# Reshaping a nanobody against 3-oxoacyl-[acyl-carrier-protein] reductase

The target was 3-oxoacyl-[acyl-carrier-protein] reductase from Pentapetalae, possibly a single domain of it.

Target sequence: MGENQVLNQLEPWSELKDKVVLLTGASSGIGREVCLDLGKAGCKIIAAARRVDRLEFLCSEINSLSSTGIMLAAPFELDVSSDAATIQKAVKQAWDIFGKIYVLINNAGIRGNVKTCLDLSEDEWDRVFRTNLTGAWLVSKYVCSLMRDPKRGGSVINVSSIADDGY

Starting nanobody, numbered sequentially along the chain: QVQLVETGGGLVQPGGSLKLSCAASGSISSFNMVGWYRQAPGKQRELVATMWRGEAMLSEDSVKGRFTISRDNAKNTVYLQMNSLKPEDTAVYYCNAFSFRSPGLSYWGQGTQVTVSS

The predicted pose of the binder on its target:
């Protein structure tokens, strides 16, 4: 139900044509489907996740939608549970792929942690939860730092918050 | 380590042509993207064209039909043929080789100036 509501709003994605979107957690699930939908709308996508091989297939699929030879998608290895220095460096490299990022969609980590909490001890839950939440914050921090050029604008979207908030 | 050296920039009138060359010190076949970026004064550096999985791809429609990227694997060289040049194409053009699998594996050339003015 929530996925259909996100997908049913593809018309707003058309306003993002040619804009660059960084999406974390892109290799499966909702992240993968959102990348496909953004590609169909003509967005440029940096599809980020730990599993680069899945990302390569996804990006090949998205790039095949371009009958004009315009590059729409690039895969990028990113582990949001990494330390701050690693994430900062990765974000800068992701930015450099197209030279800008207009929208960040945080999808990695937050969703997985919620699904695993029932099977973890409180201590293990605290470590996993804090690590992945911190990772989303760090990615947002470093992307927003690069967005500060006032001529570009930009947005951060947290998919789990939006998709689950109750329609 | 791979070193990238750009040549072929210069001053040209609107409507003119230039061919940029990027010579690599080693094999470029191991990189996921090898291509061209540009940075106009006061702007961010942006993708122009790249060889992705062996295929030529462009950044936007505004260069389609005017710019062509090609590769000579025997010479470890990537070319950008630029035709019908416009003043808005004025920028420093950079060659880049990028690997998706290892953050920190992105190599840039020193850049070559392209100036389009009447």
């Amino acid at each position: 139900m929530g996925e259909n509501q996100v997908l049913n709003q593809l018309e707003p994605w058309s306003e993002l044509k040619d804009k660059v979107v960084l999406l974390t957690g892109a290799s499966s699930g909702i992240g993968r489907e959102v990348c496909l939908d953004l590609g169909k709308a003509g967005c440029k996508i940096i599809a980020a996740a730990r599993r680069v091989d899945r990302l390569e297939f996804l990006c090949s699929e998205i790039n095949s939608l371009s009958s004009t030879g315009i590059m729409l998608a690039a895969p990028f290895e990113l582990d949001v549970s990494s330390d701050a220095a690693t994430i900062q460096k990765a974000v800068k490299q992701a930015w450099d792929i197209f030279g800008k990022i207009y929208v960040l969609i945080n999808n990695a980590g937050i969703r997985g942690n919620v699904k695993t909490c029932l099977d973890l001890s409180e201590d293990e839950w605290d470590r996993v939860f804090r690590t992945n939440l911190t990772g989303a914050w760090l990615v947002s921090k470093y992307v927003c730092s690069l967005m500060r050029d006032p001529k570009r604008g930009g947005s951060v979207i947290n998919v789990s918050s939006i998709a689950d908030d109750g329609y | 380590q791979v070193q990238l050296v750009e040549t072929g920039g210069g001053l040209v009138q609107p409507g003119g042509s230039l061919k940029l060359s990027c010579a690599a010190s080693g094999s470029i076949s191991s990189f996921n993207m090898v291509g061209w970026y540009r940075q106009a004064p006061g702007k961010q550096r942006e993708l122009v064209a790249t060889m992705w999985r062996g295929e030529a791809m462009l950044s936007e429609d505004s260069v389609k039909g005017r710019f062509t990227i090609s590769r000579d694997n025997a010479k470890n060289t990537v070319y950008l043929q630029m035709n019908s040049l416009k003043p808005e194409d004025t920028a420093v053009y950079y060659c880049n080789a990028f690997s998706f699998r290892s953050p920190g594996l992105s190599y840039w050339g020193q850049g070559t100036q392209v100036t389009v003015s009447s």

Nothing was measured in the lab: the structures were computed, and each effect was judged from the predicted interface.

## CDR2 and CDR3 along the target's loop and strand

The first design combined Leu58Ser and Leu105Ala, and it came out behind the starting sequence in the prediction. In CDR2, Ser58 kept the backbone hydrogen bonds that leucine had made with target Gly69 and Met71. In CDR3, Ala105 lost a glancing contact with target Gln93. So small a difference did not explain the result, and the starting nanobody remained the parent sequence.

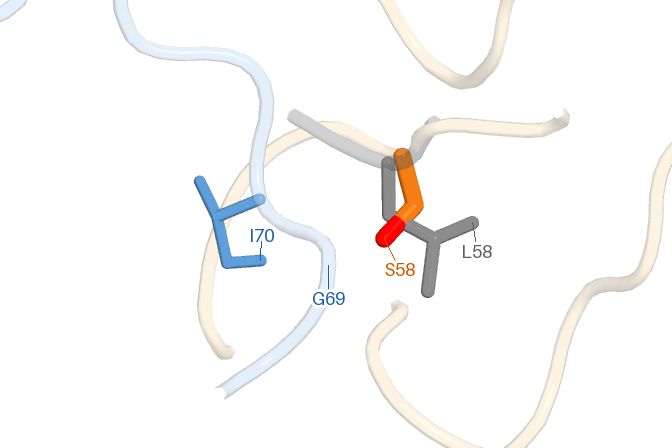
Leu58Ser beside target Gly69 and Ile70, with the old side chain in gray, the new one in orange and target residues in blue. In every panel, a dashed line is a polar contact in that particular model; the discussion ignores those that don't recur across predictions.

Arg53Tyr, Phe98Val and Phe100Arg together had a strongly negative predicted effect, and the nanobody could not be placed reliably. Arg53 had hydrogen-bonded to target Ser60. The binder's Phe98 had rested against target Phe76, Gln93 and Ile97, and its Phe100 against target Ala74 and Pro75. Shrinking one ring and replacing the other with a charge plausibly suited this largely nonpolar surface poorly.

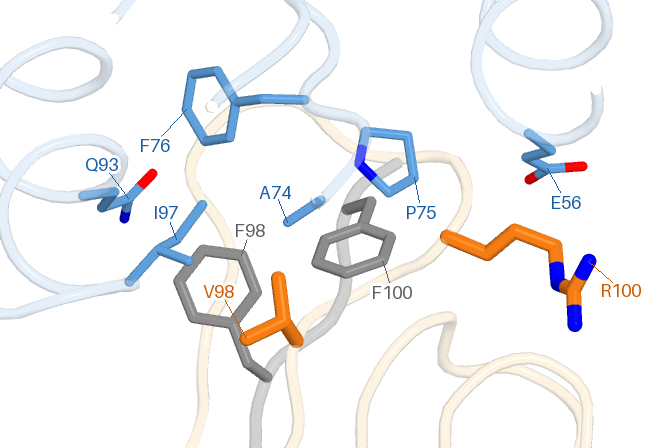
Phe100Arg and Phe98Val near target Ala74, Pro75, Phe76 and Ile97.

Ser102Thr with Gly104Ser left predicted binding essentially unchanged. Ser102 had only grazed target Glu77, whereas threonine lay against it and formed hydrogen bonds. Ser104, however, lost glycine's backbone hydrogen bond to target Gln93. The gain and loss within CDR3 may have cancelled, and neither change was kept.

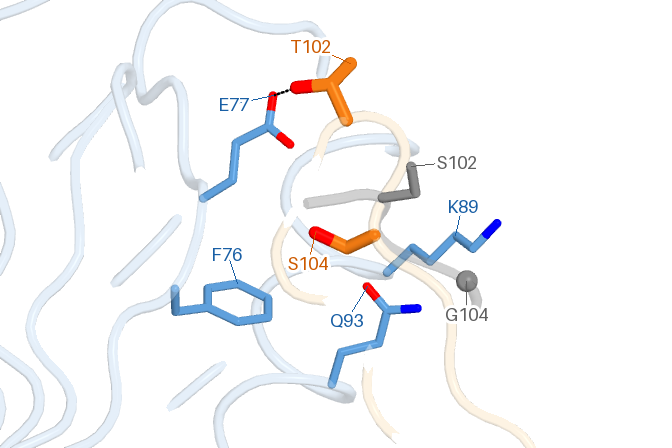
Ser102Thr and Gly104Ser with target Phe76, Glu77, Lys89 and Gln93.

## Around target Met71 and Lys44, and the CDR3 tip

The design carrying Asn32Arg, Met33Asp and Ser59Val was expected to be a much weaker binder. In the parent's CDR1, Asn32 had brushed target Glu56 and Met33 had leaned on target Met71, while the backbone of Ser59 in CDR2 had bonded to target Lys44. No dependable structure emerged for the variant, but putting a carboxylate beside a nonpolar methionine was one likely cost.

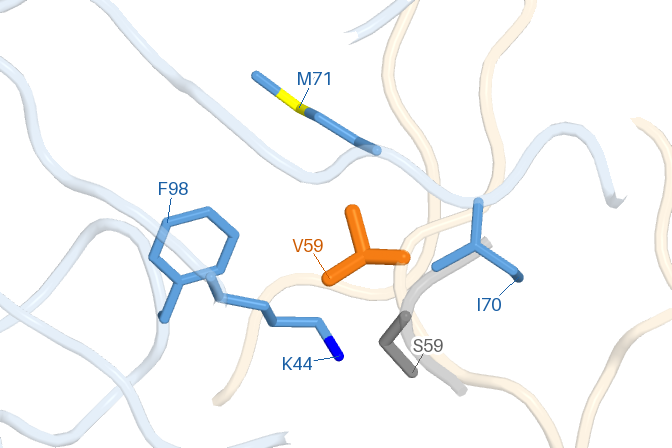
Ser59Val among target Lys44, Ile70, Met71 and Phe98.

Met57Leu, Ser59Tyr and Leu105Ala were predicted to diminish binding sharply, leaving the nanobody's position uncertain. Flexible Met57 had fitted against target Asn63 and Met71, small Ser59 had sat by target Lys44, and Leu105 had been marginal. A branched leucine or a bulky tyrosine might have disturbed the fit of CDR2, though the three changes could not be separated.

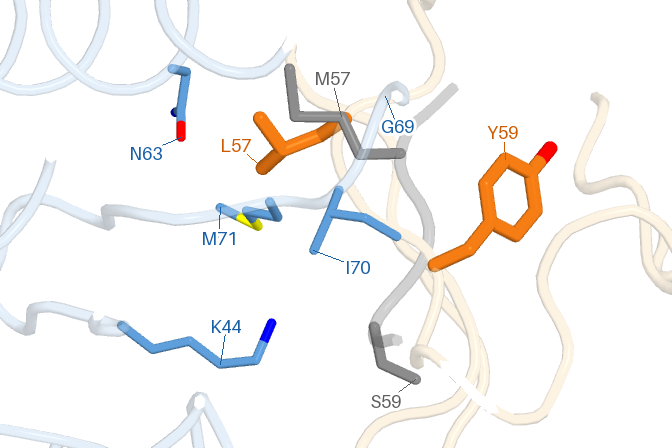
Met57Leu and Ser59Tyr, laid onto the parent's pose, near target Lys44, Asn63 and Met71.

Next came Met33Val, Trp52Asn and Ser59Ile, which fell far behind in the prediction and gave no trustworthy complex. The broad ring of Trp52 in CDR2 had spanned target Cys59, Ser60, Met71 and Pro75, with Met33 sharing the Met71 contact. Shorter side chains probably could not cover that surface, and isoleucine also added branching where the backbone had met target Lys44.

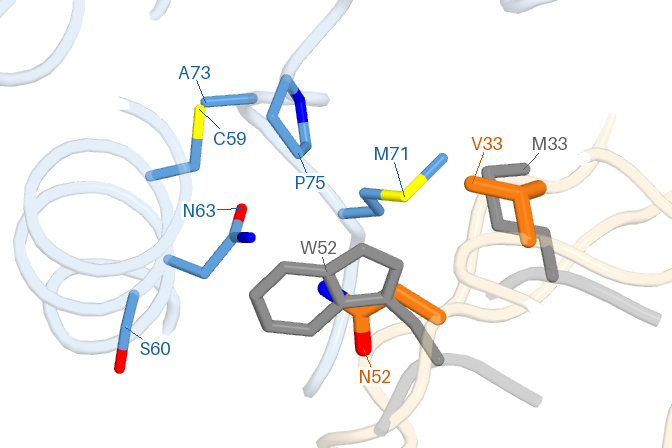
Trp52Asn and Met33Val facing target Cys59, Ser60, Met71 and Pro75.

For Arg101Pro and Ser102Tyr, at the CDR3 tip, the predicted effect was strongly negative. Arg101 had touched target Val52 and formed a salt bridge with target Glu56, while Ser102 had scarcely reached target Glu77. Proline removed the charge and could have forced the loop into another shape, but the modelled complex was too uncertain to show this.

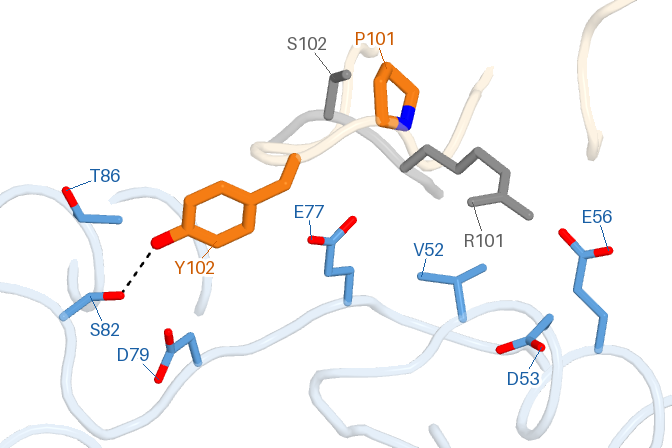
Arg101Pro and Ser102Tyr near target Val52, Glu56 and Glu77.

Met57His, Ser59Val and Pro103Ile came out far behind in the prediction, without a settled placement. Histidine put a more polar group where Met57 had met target Asn63 and Met71. Pro103 had only skimmed target Lys89 and Gln93, but may have shaped CDR3. Every design so far with a larger, hydrophobic residue at binder position 59 had fared badly, although always alongside other changes.

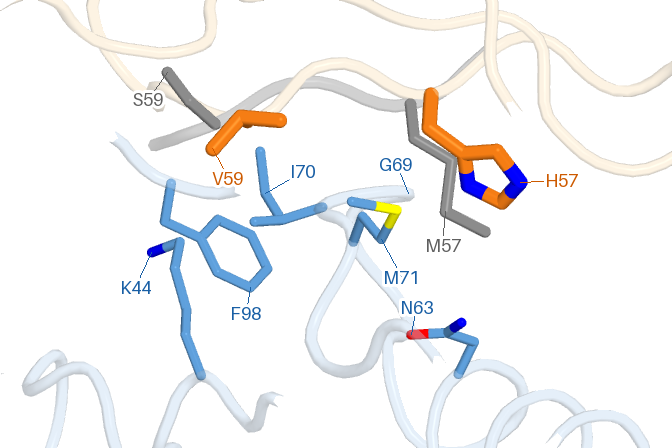
Met57His and Ser59Val beside target Lys44, Asn63, Ile70 and Met71.

Met57Trp, Leu58Ile and Ser59Asp were predicted to boost binding. Trp57 kept the contacts with target Asn63 and Met71 and extended to Gly69. Ile58 preserved its backbone bonds and now nestled against target Gly69 and Ile70. Asp59 added a salt bridge to its backbone bond with target Lys44. Fuller coverage of the target loop, the charge pair or both could have helped, and all three changes entered the parent sequence.

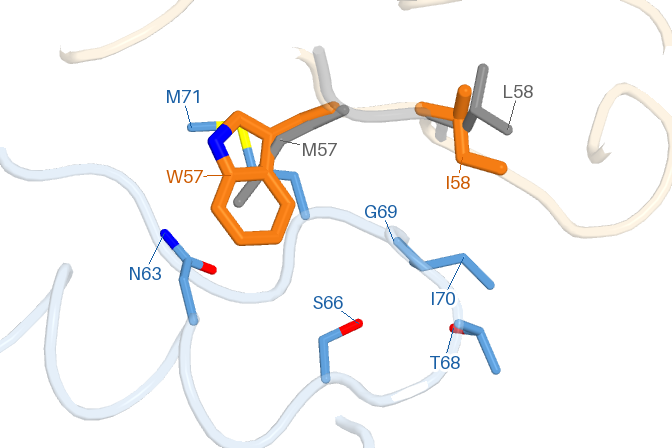
Met57Trp and Leu58Ile with target Asn63, Gly69, Ile70 and Met71.

## The aromatic residues of CDR2 and CDR3

Trp52Tyr, Trp57Met and Ile58Leu gave a design expected to bind far more weakly than the new parent, and its placement was unresolved. Two changes restored residues that had covered less of target Gly69 and Ile70. The third put a smaller ring where Trp52 had bridged the target's helix and Pro75. Trimming both patches at once may have left too little packing.

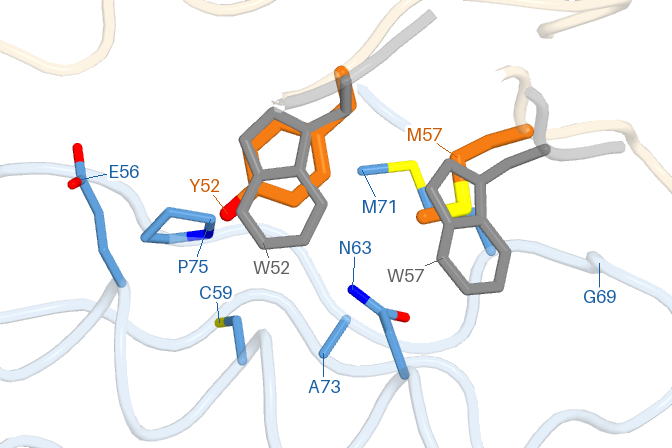
Trp52Tyr and Trp57Met near target Cys59, Asn63, Met71 and Pro75.

Pairing Trp57Met with Phe98Leu had a large negative predicted effect. Met57 still met target Asn63 and Met71 but lost Gly69, while Leu98 kept target Ile97 but lost Asp96. Elsewhere, the binder's Trp108 picked up target Asp96 and Trp52 lost target Ser60. Both new side chains covered less surface, so this design alone could not assign the cost.

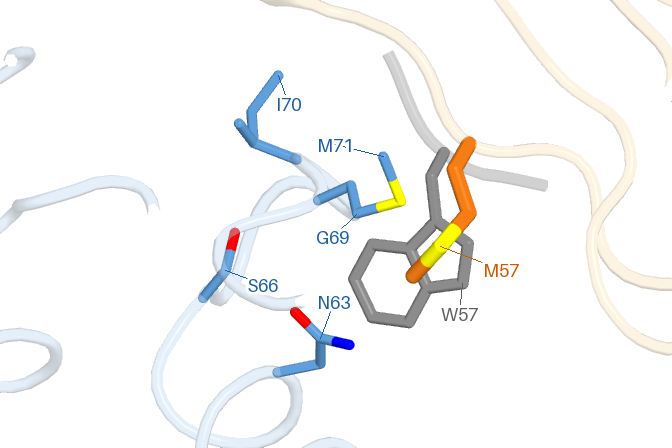
Trp57Met alongside target Asn63, Gly69 and Met71.

With Phe100Asn, Arg101His and Gly104Asp, the prediction stayed about level, and the parent was retained. Asn100 gave up target Ile97 but kept Pro75 and the backbone hydrogen bond with Glu77, which needed no particular side chain. His101 lost target Val52. Asp104 exchanged a backbone bond to target Gln93 for a salt bridge with target Lys89, perhaps offsetting the lost packing.

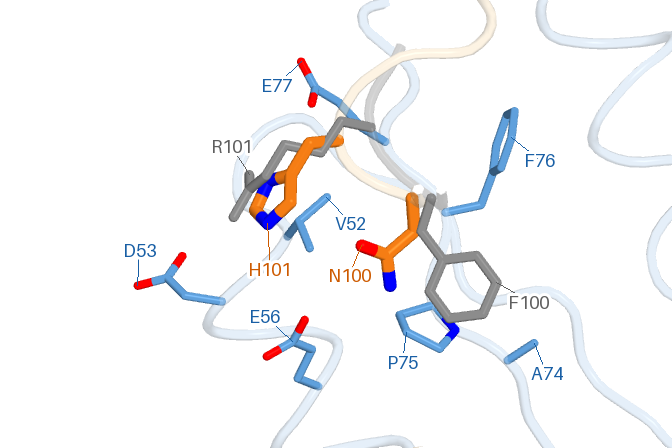
Phe100Asn and Arg101His near target Val52, Pro75 and Glu77.

Trp57Phe, Phe100Ile and Gly104Asp were predicted to diminish binding greatly. Ile100 lay against target Val52, Glu56 and Pro75, leaving Ile97, and Asp104 again paired with target Lys89. Phe57 no longer reached target Gly69, and its neighbors loosened: Ile58 lost target Ile70 and its backbone bond with Met71, and Asp59 lost its backbone bond to target Lys44. This suggested that tryptophan helped seat the whole CDR2 segment, though it was not changed alone.

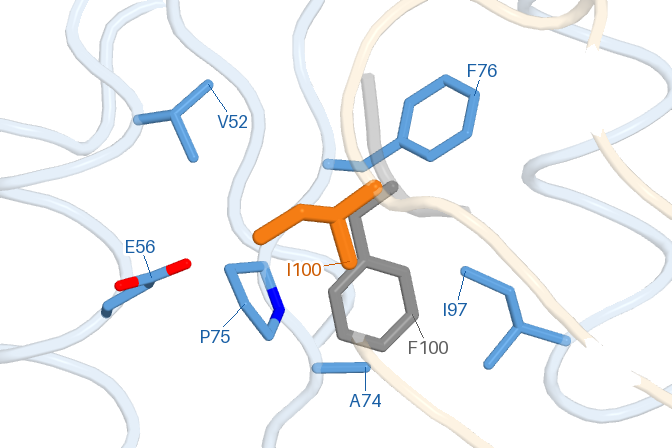
Phe100Ile among target Val52, Glu56, Pro75 and Ile97.

The combination of Arg53Tyr, Phe100Leu and Ser106Gly landed far behind in the prediction, with no reliable complex. In the parent, Arg53 had formed a salt bridge with target Glu56 and a hydrogen bond with Ser60, and Phe100 had covered target Pro75 and Ile97. Tyrosine could not supply that charge, and leucine offered less surface. Ser106 had no lasting contact, but glycine might have made CDR3 floppier. The cause remained open.

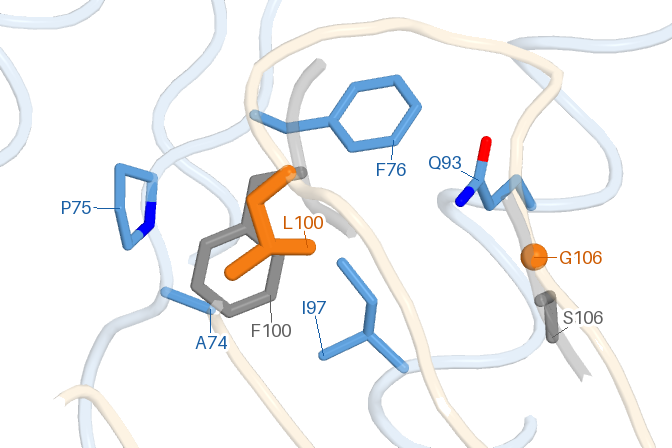
Phe100Leu and Ser106Gly with target Pro75, Phe76, Gln93 and Ile97.

Asp59Ser with Phe98Leu came out ahead in the prediction, and both were carried forward. Ser59 gave up the salt bridge with target Lys44 but kept the backbone bond. Leu98 stayed on target Ile97 and traded Asp96 for Gln93. The binder's Tyr37 and Ser99 gained hydrogen bonds to target Asp96 and Gln93, respectively, and Thr50 reached target Met71, although Trp52 lost target Ser60.

Leucine may have let its neighbors settle closer to the target helix. Its presence here also made Trp57Met the likelier source of the earlier loss with Phe98Leu.

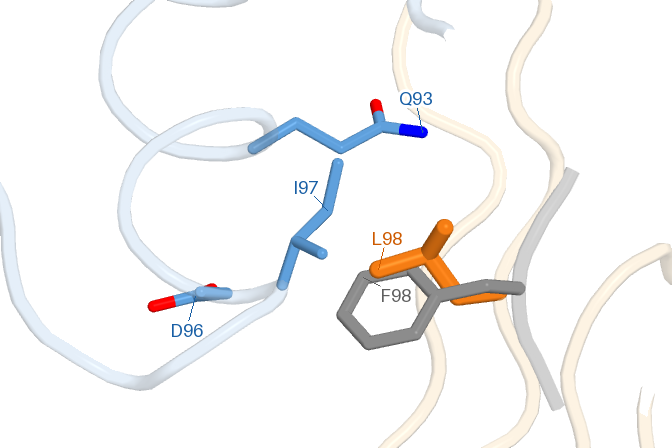
Phe98Leu beside target Gln93, Asp96 and Ile97.

The predicted effect of Trp52Tyr and Phe100Trp was roughly neutral, and neither was adopted. Tyr52 held target Met71 but lost Pro75. Trp100 kept target Pro75 and the Glu77 backbone bond, exchanging Ala74 for Phe76. Nearby, Ser106 gained a hydrogen bond to target Asp96, while CDR3 serines lost contacts with target Gln93 and Glu77. Other aromatic rings thus seemed acceptable, at least as this pair.

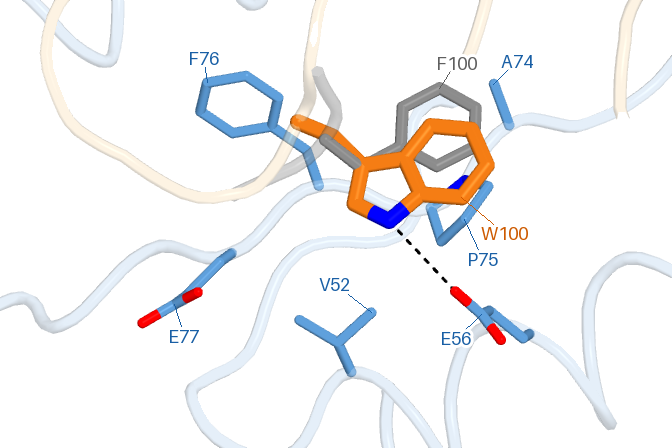
Phe100Trp near target Ala74, Pro75, Phe76 and Glu77.

## Near target Lys44, Glu56 and Glu77

Arg53Leu, Ser59Gly and Ser102Thr yielded a design expected to be a stronger binder, and it became the parent sequence. Arg53 had by now only brushed target Glu56 and Ser60, so leucine probably sacrificed little. Gly59 kept the backbone bond to target Lys44, while Thr102 lost serine's closer contacts with target Glu77. Elsewhere, Tyr37 reached target Phe98, Ile58 met target Gly69, and Ser106 traded packing on target Gln93 for a hydrogen bond to Asp96. The changed residues' own contacts did not explain the gain, which may have come from a small shift in seating.

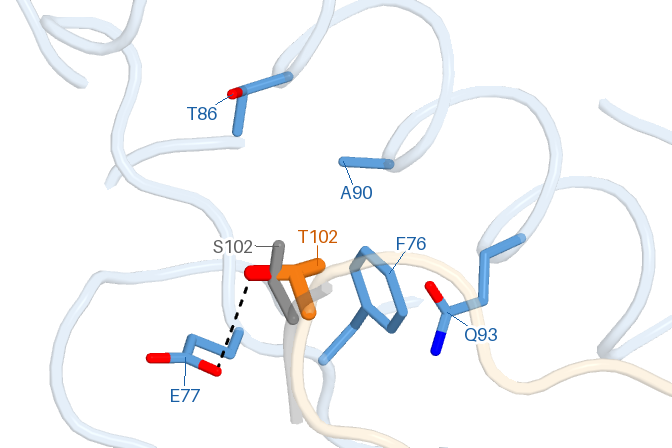
Ser102Thr with target Phe76, Glu77 and Gln93.

Gly59Asp, Phe100Tyr and Leu105Glu made no clear difference to predicted binding and were not kept. Asp59 restored the salt bridge with target Lys44. Tyr100 hydrogen-bonded to target Glu56 and reached Val52 and Phe76 while leaving Ala74 and Ile97. Glu105, like leucine, merely grazed target Gln93. Trp52 gained helix contacts, but Ile58 lost its packing on target Gly69 and Ser99 its bond to target Gln93. The new polar pairs may only have repaid the cost of shedding water.

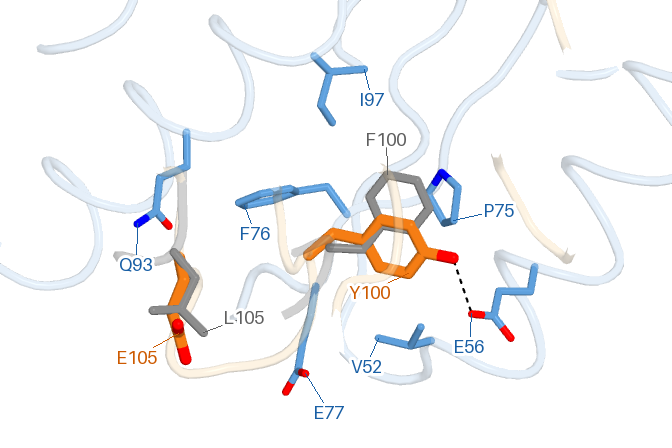
Phe100Tyr and Leu105Glu near target Val52, Glu56, Pro75 and Gln93.

## The whole interface

The best design carried Arg53Leu, Met57Trp, Leu58Ile, Ser59Gly, Phe98Leu and Ser102Thr. It came out far ahead of the start in the prediction, with a confidently modelled interface.

Final sequence: QVQLVETGGGLVQPGGSLKLSCAASGSISSFNMVGWYRQAPGKQRELVATMWLGEAWIGEDSVKGRFTISRDNAKNTVYLQMNSLKPEDTAVYYCNALSFRTPGLSYWGQGTQVTVSS

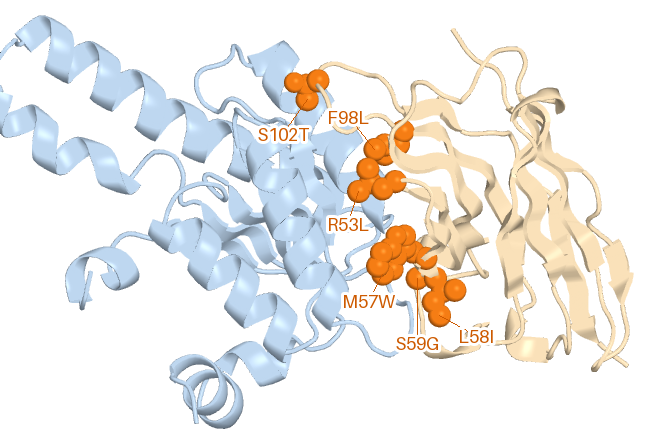
The final complex, with the target in pale blue, the binder in pale orange and side chains that differ from the start as orange spheres.

The predictions favored broad nonpolar coverage of the target loop from Gly69 to Met71. Binder Trp57 and Ile58 supplied it along with backbone hydrogen bonds, while Met33, Thr50 and an aromatic residue at position 52 gathered around target Met71. Position 59 bonded to target Lys44 through its backbone and accepted glycine, serine or aspartate, with no evident need for a salt bridge.

On the target helix from Gln93 to Phe98, the favored arrangement combined hydrophobic Leu98 with framework Tyr37, Leu47 and Trp108, edged by CDR3 hydrogen bonds. Binder position 100 touched target Pro75 and paired with the Glu77 backbone, a role that aromatic residues or asparagine could fill in the combinations tried.

The predictions disfavored designs that shrank Trp57, put valine, isoleucine or tyrosine at position 59, placed short polar residues at 33 or 52, or introduced Tyr53 or Pro101. Each of these came with other changes, so they were grounds for caution rather than isolated effects.